Target, KWG Leptospira from Moraxella (possibly a single domain): MKIRISLNGEWRQLKKDGKYGVINKTGKVLIPFEYDSYLFPIAKGIFMIEVNGKYGAISDDGRVLIPIQYDFISEFYHDVAKVELNGETFYIDKQGNRLP

Starting nanobody, numbered sequentially along the chain: QVQLVETGGGLVQAGGSLRLSCVASGGTFSSLKMGWFRQAPGKERDFVAGIIIKYDYAYYQDSVKGRFTISRDNAKNTVYLQMNSLKPEDTAVYYCKATSRSSSFESGEGAVWGRGTLVTVSS

Structure prediction before any mutation:
């Protein structure tokens, strides 16, 4: 079983039965064990999810914040992330709304 | 077909630095996701850092973030891993990996691997 621990120790990422999930330091499941790829943190409490080369984002309360549809998603910087969809590059907020 | 050749491994004291290189040949460099995995004795191969070549977008495992920097040189079809503030826990064989942008990078299937380069960090 492969374990990755956050820098501040507040969460751990485990692979269980071939699926990645996230627990907090007391063992409470924050993100269900449903993902084939490592869930990269891209903002506080927000993890990148990747399925078959498409990207989205999930909250540490288990909710998908940004649908798995983008060809690329960056980390959030000042609450803004860069994305690519069908060859077009633009910016979104943490709720997935396209920004000007 | 893409081929990968790693260089730059070696023995270094804790606190030291090394730079690994991975040269990709035989494909379209800008269309790749590339990166580094490592395997310590008795452990599974584990993700270290990745880069989406087209965007020069890097991402890292938490344990190396701030210490390691992945980068690319499009003219040389090369990805680098600059490893600073090395710890004995970083001791491993480091493998370069490449896959298409449409494939999952970390899941380990359908990708091209280099032969690996040994990094040993002594205390």
């Amino acid at each position: 079983m492969k374990i990755r621990i956050s820098l501040n120790g507040e969460w751990r990422q485990l692979k269980k039965d071939g699926k990645y999930g996230v627990i907090n330091k007391t063992g409470k499941v924050l993100i269900p064990f449903e993902y084939d790829s490592y869930l990269f943190p891209i903002a506080k409490g927000i993890f990148m999810i990747e399925v078959n080369g498409k990207y989205g984002a999930i909250s540490d309360d288990g909710r998908v914040l940004i649908p798995i549809q983008y060809d690329f998603i960056s980390e959030f910087y000042h609450d803004v992330a860069k994305v690519e969809l069908n060859g077009e590059t633009f910016y979104i907020d943490k709720q997935g709304n396209r920004l000007p | 077909q893409v081929q990968l050749v790693e260089t730059g491994g070696g023995l270094v004291q804790a606190g030291g630095s090394l730079r690994l290189s991975c040269v990709a040949s035989g494909g379209t460099f800008s269309s790749l996701k590339m990166g580094w995995f490592r395997q310590a004795p008795g452990k599974e191969r584990d993700f270290v850092a990745g880069i989406i070549i087209k965007y020069d977008y890097a991402y890292y495992q938490d344990s190396v973030k701030g210490r390691f920097t992945i980068s690319r040189d499009n003219a040389k079809n090369t990805v680098y891993l600059q490893m600073n503030s090395l710890k004995p826990e970083d001791t491993a064989v480091y493998y370069c990996k490449a896959t298409s942008r449409s494939s999952s990078f970390e899941s380990g299937e359908g990708a091209v691997w280099g032969r690996g380069t040994l990094v040993t960090v002594s205390s």

Every structure and binding outcome described here comes from computation, not from experiment.

## Mutant 1

What does L32Y, in CDR1, do to the starting design?

Prediction: Binding is expected to stay about the same. Neither leucine nor tyrosine yields a reliable model of the complex, so the starting design remains the reference.

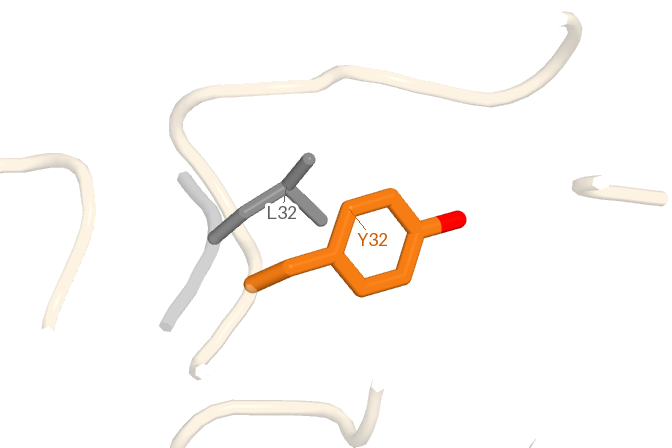
L32Y, with no target residue near enough to draw; close-ups show old side chains in gray, new ones in orange and target residues in blue. In every panel, a dashed line is a polar contact in that particular model; the text goes by what most predictions agree on, which may be fewer bonds.

## Mutant 2

How does E106W, in CDR3, fare?

Prediction: It is predicted to improve binding greatly and becomes the reference. The previously unplaced nanobody now docks, with Trp106 against target Asp36, Ser37, Tyr38, Phe40 and Glu50 and hydrogen bonded to Ser37. A large ring probably suits this aromatic patch, whose acidic neighbors could repel glutamate.

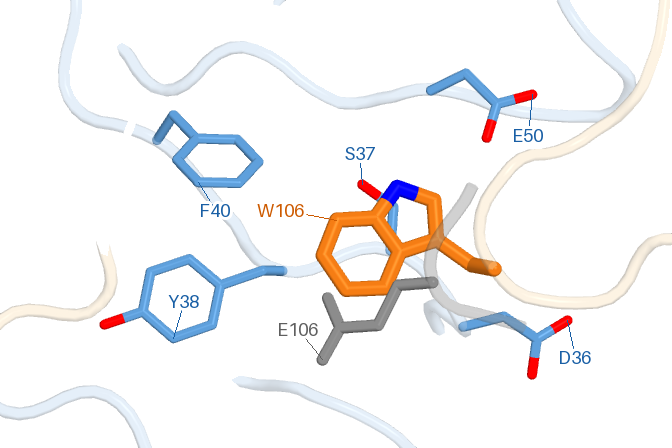
E106W by target Asp36, Ser37, Tyr38, Phe40 and Glu50, with the old binder overlaid on the new pose.

## Mutant 3

What follows from R101Y+S104P in CDR3?

Prediction: The pair is predicted to be severely damaging. Arg101 had a salt bridge to target Glu84 and a hydrogen bond to the Asp71 backbone, while binder Ser104 bonded to target Glu50. Neither replacement holds a lasting contact, and the nanobody shifts. Lost charge or proline's rigidity could be responsible.

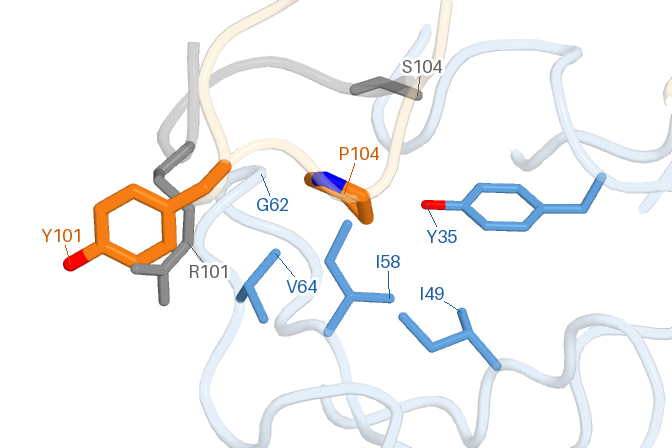
R101Y+S104P with target Tyr35, Ile49, Ile58, Gly62 and Val64, the old binder overlaid on the new pose.

## Mutant 4

What is the effect of Y57L in CDR2?

Prediction: It is predicted to impair binding sharply. Leucine still lies against target Phe72 and Ser74 but cannot reproduce tyrosine's hydrogen bond to the Glu75 backbone. Other contacts rearrange too, but hydrophobic contact alone appears insufficient here.

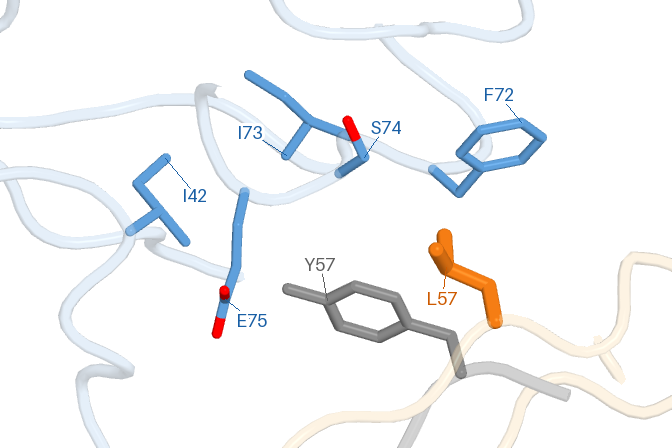
Y57L beside target Phe72, Ser74 and Glu75.

## Mutant 5

How does W106L compare with the reference?

Prediction: This mutation is predicted to be highly damaging. Leucine keeps target Ser37 and Phe40 within reach, and its backbone bonds to Glu50, but it gives up Asp36, Tyr38 and the Ser37 hydrogen bond. The patch seems to need tryptophan's breadth.

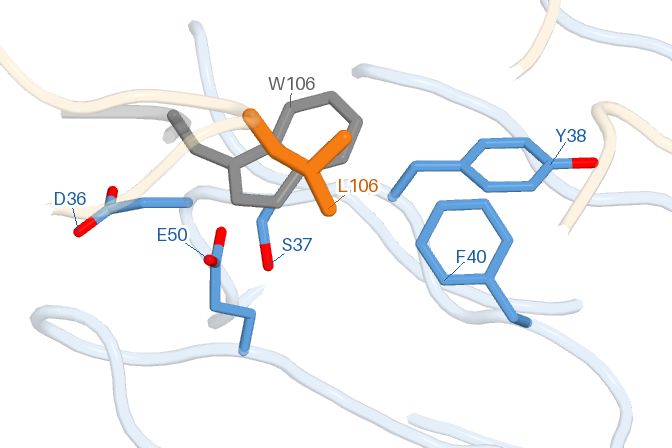
W106L among target Asp36, Ser37, Tyr38, Phe40 and Glu50.

## Mutant 6

What happens with Y57R+S104D?

Prediction: Together they are predicted to impair binding greatly. Of tyrosine's target partners, Arg57 retains only Phe72. Binder Asp104 bonds to the target's Asn52 backbone but brings negative charge near Glu50, where serine made a hydrogen bond. Either change could explain the loss.

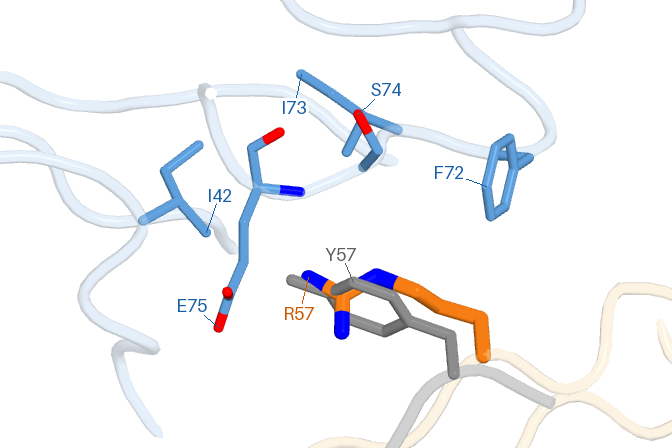
Y57R beside target Phe72, Ser74 and Glu75.

## Mutant 7

What comes of S103R+F105A in CDR3?

Prediction: The combination is predicted to be very damaging, leaving no dependable docking. Ser103 only grazed target Glu50, Asn52 and Gly53, and binder Phe105 bonded to Glu50 through its backbone. Those contacts do not explain the loss; an altered loop shape might.

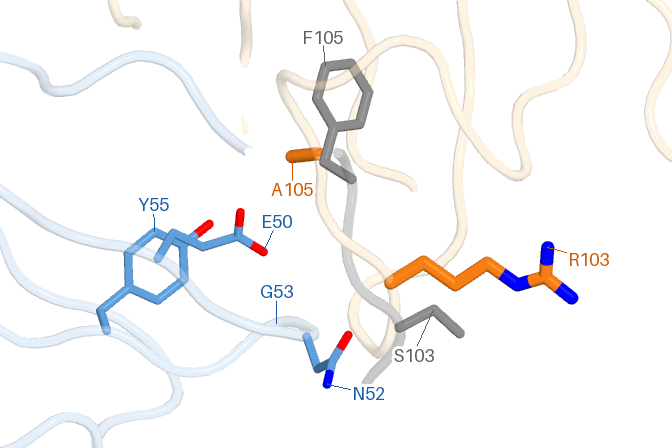
S103R+F105A near target Glu50, Asn52, Gly53 and Tyr55.

## Mutant 8

How does Y55H, in CDR2, perform?

Prediction: It is predicted to be tolerated, without gain, so the reference stands. Like tyrosine, histidine rests against target Phe72 and Glu84 and hydrogen bonds to Glu84. Either polar ring apparently serves.

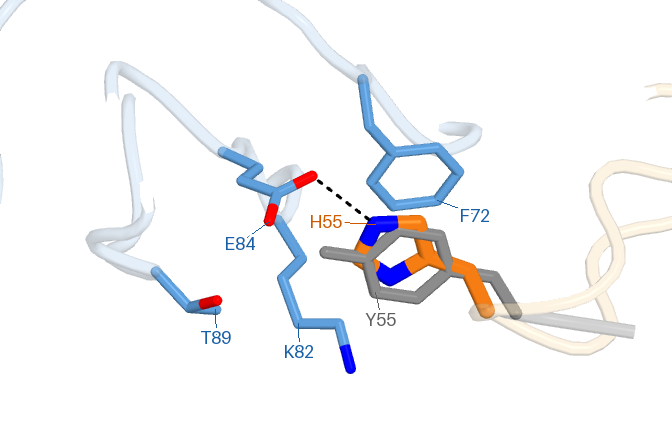
Y55H with target Phe72, Lys82, Glu84 and Thr89.

## Mutant 9

What does S104L do?

Prediction: Leucine is predicted to impair binding severely. It removes the hydroxyl that bonded to target Glu50, and the nanobody no longer settles convincingly. A bulky nonpolar group probably fits this polar site poorly.

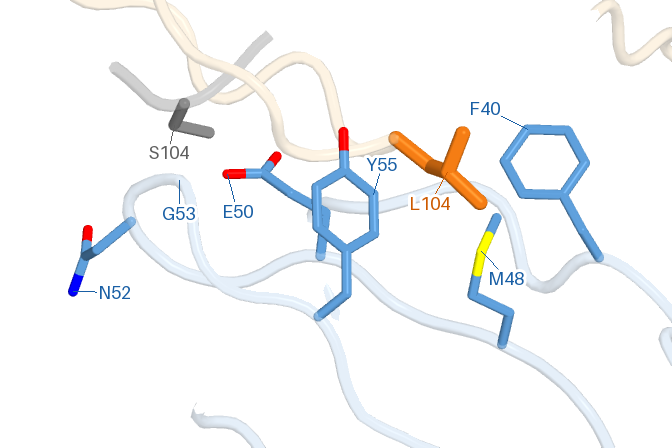
S104L overlaid on the earlier pose, near target Glu50, Asn52 and Gly53.

## Mutant 10

Where does I52D, in CDR2, lead?

Prediction: It is predicted to be advantageous and joins E106W in the reference. Both side chains touch target Phe72, so the benefit may be indirect. Binder Lys33 gains a hydrogen bond to target Tyr55, and binder Tyr57 gains one to target Glu75, although framework Asp46 loses its salt bridge to target Lys2.

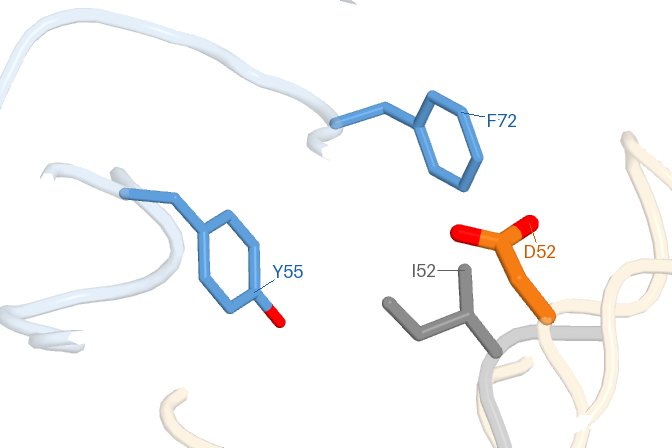
I52D beside target Tyr55 and Phe72.

## Mutant 11

What results from D52Y+Y59W in CDR2?

Prediction: The pair is predicted to be neutral and is not kept. Tyr52 reaches beyond target Phe72 to Tyr55 and Asp71, bonding to the latter's backbone. Binder Trp59 still covers target Phe40 and Met48 but loses tyrosine's hydrogen bond to the Ile73 backbone. The pose shifts, and gains may offset losses.

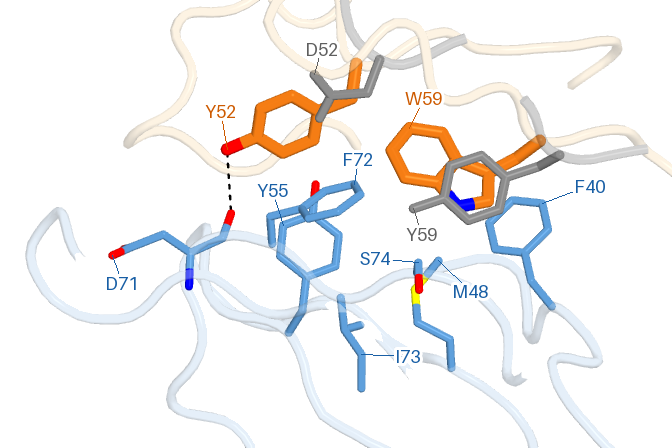
D52Y+Y59W with target Phe40, Met48, Tyr55, Asp71, Phe72 and Ile73.

## Mutant 12

How does G110Y, in CDR3, turn out?

Prediction: Predicted binding hardly changes, and glycine stays. Some contacts elsewhere are exchanged, but neither residue engages the target consistently, which probably explains why the bulk is tolerated.

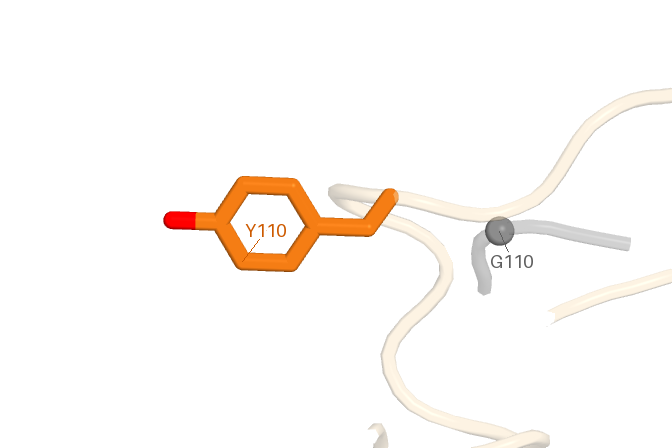
G110Y, with no target residue close enough to show.

## Mutant 13

What should we expect from S103V?

Prediction: Valine is predicted to be tolerated but is not adopted. It brushes target Glu50 and Gly53, much as serine did, suggesting that the hydroxyl contributes little here.

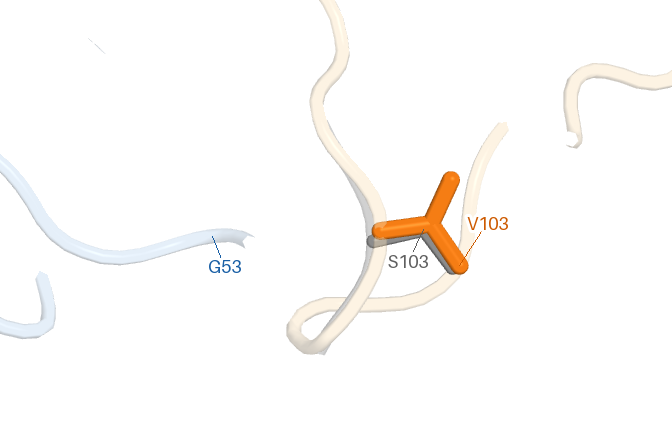
S103V near target Gly53.

## Mutant 14

What does S104L do now that the reference carries I52D?

Prediction: It is again predicted to impair binding, though less drastically. In this reference, Ser104 sits against target Glu50 and bonds to the Asn52 backbone. Leucine merely skims target Asp36, Ser37 and Glu50, again suggesting a need for hydrogen bonding.

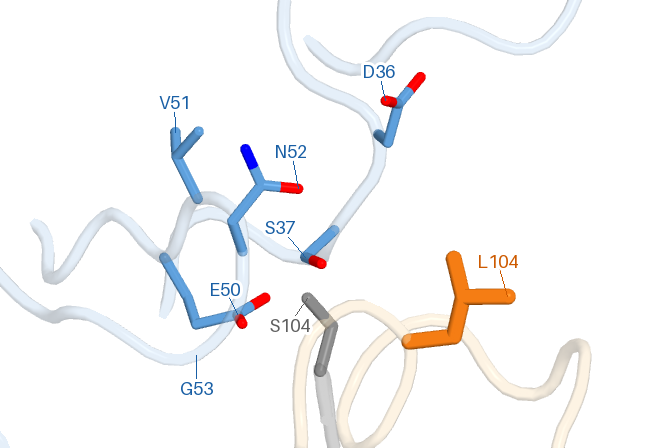
S104L near target Asp36, Ser37, Glu50 and Asn52.

## Mutant 15

How does S104N+S107G fare in CDR3?

Prediction: The pair is predicted to improve binding, and both mutations enter the reference. Asn104 preserves serine's contacts and adds hydrogen bonds to target Ser37 and the Gly53 backbone. Where binder Ser107 leaned on target Ser37, Gly107 bonds to it through the backbone. The amide's reach and glycine's flexibility may both help, but their effects cannot be separated.

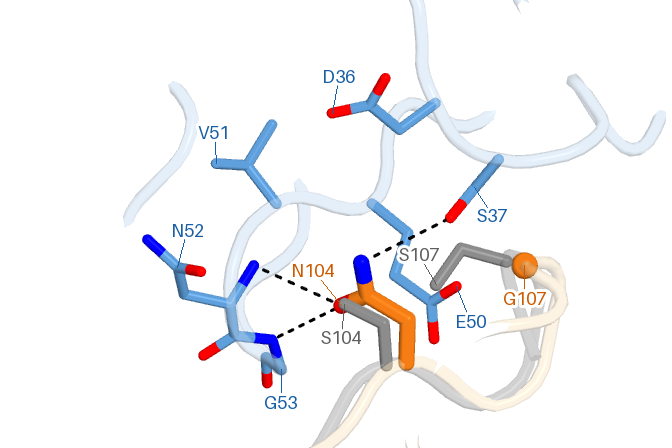
S104N+S107G with target Ser37, Glu50, Asn52 and Gly53.

## Mutant 16

What is the outcome of W106D+G107S?

Prediction: These mutations are predicted to be strongly damaging. Trp106 lay across target Tyr38, Phe40, Met48 and Glu50. Aspartate instead meets target Tyr20 and Ser37, bonding to Tyr20 and the Tyr38 backbone, while binder Ser107 loses glycine's bond to Ser37. Losing the ring is a plausible cause, given W106L, but G107S may contribute.

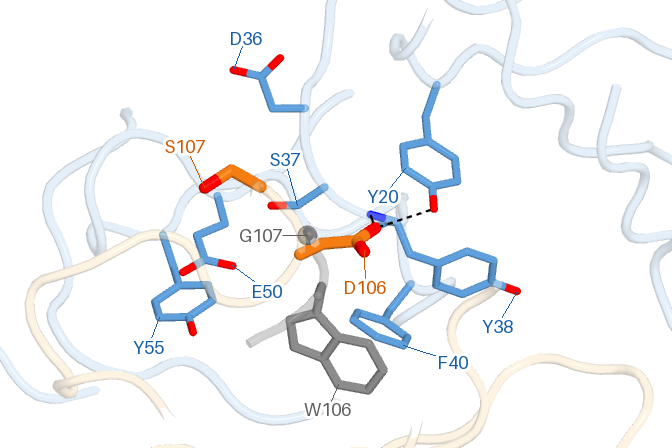
W106D+G107S among target Tyr20, Ser37, Tyr38, Phe40 and Glu50.

## Mutant 17

What happens with R101K?

Prediction: Lysine is predicted to impair binding, so arginine stays. Arg101 only lightly touches target Gly53 and Asp71 in this reference, and lysine brushes just Gly53. Binder Lys33 also loses its salt bridge to target Glu50, so the cost may be indirect.

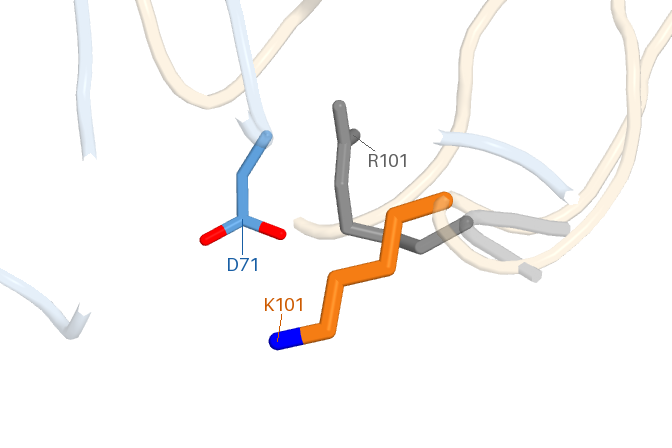
R101K near target Asp71.

## What the predictions favor

The best design is mutant 15, carrying I52D+S104N+E106W+S107G, which together are predicted to improve binding greatly over the start.

Its sequence: QVQLVETGGGLVQAGGSLRLSCVASGGTFSSLKMGWFRQAPGKERDFVAGIDIKYDYAYYQDSVKGRFTISRDNAKNTVYLQMNSLKPEDTAVYYCKATSRSSNFWGGEGAVWGRGTLVTVSS

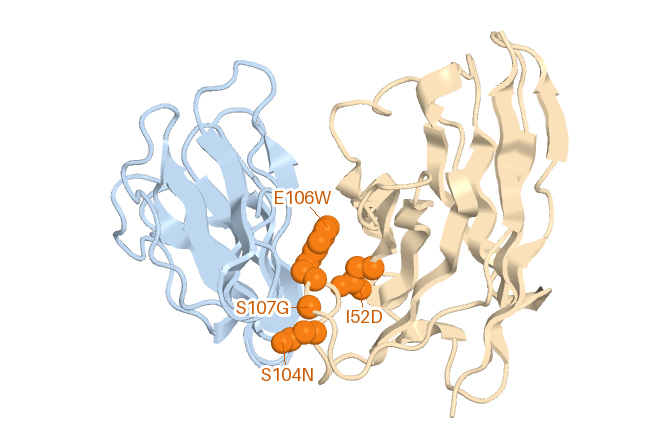
The final complex, with the target pale blue, the binder pale orange and mutated side chains as orange spheres.

In CDR3, the predictions favor tryptophan at 106, spread over target Tyr38, Phe40, Met48 and Glu50. They also favor a compact, neutral hydrogen bonder at 104, with Asn104 and Gly107 the best pairing tried, and arginine over lysine at 101.

In CDR2, they favor Tyr57, which combines packing against target Phe72, Ser74 and Tyr77 with hydrogen bonds to Glu75 and Tyr77. A polar ring at binder position 55 suits target Glu84, an aromatic at 59 covers target Phe40 and Met48, and aspartate outperforms isoleucine at 52. Binder Lys33, Asp46 and Lys65 form modelled salt bridges to target Glu50, Arg4 and Glu75, respectively, though none is tested by mutation.

The predictions argue against leucine at 57, 104 or 106. With less certainty, since they come from paired mutations, they also discourage aspartate at 104 or 106, proline at 104, arginine at 57 and the combination S103R+F105A.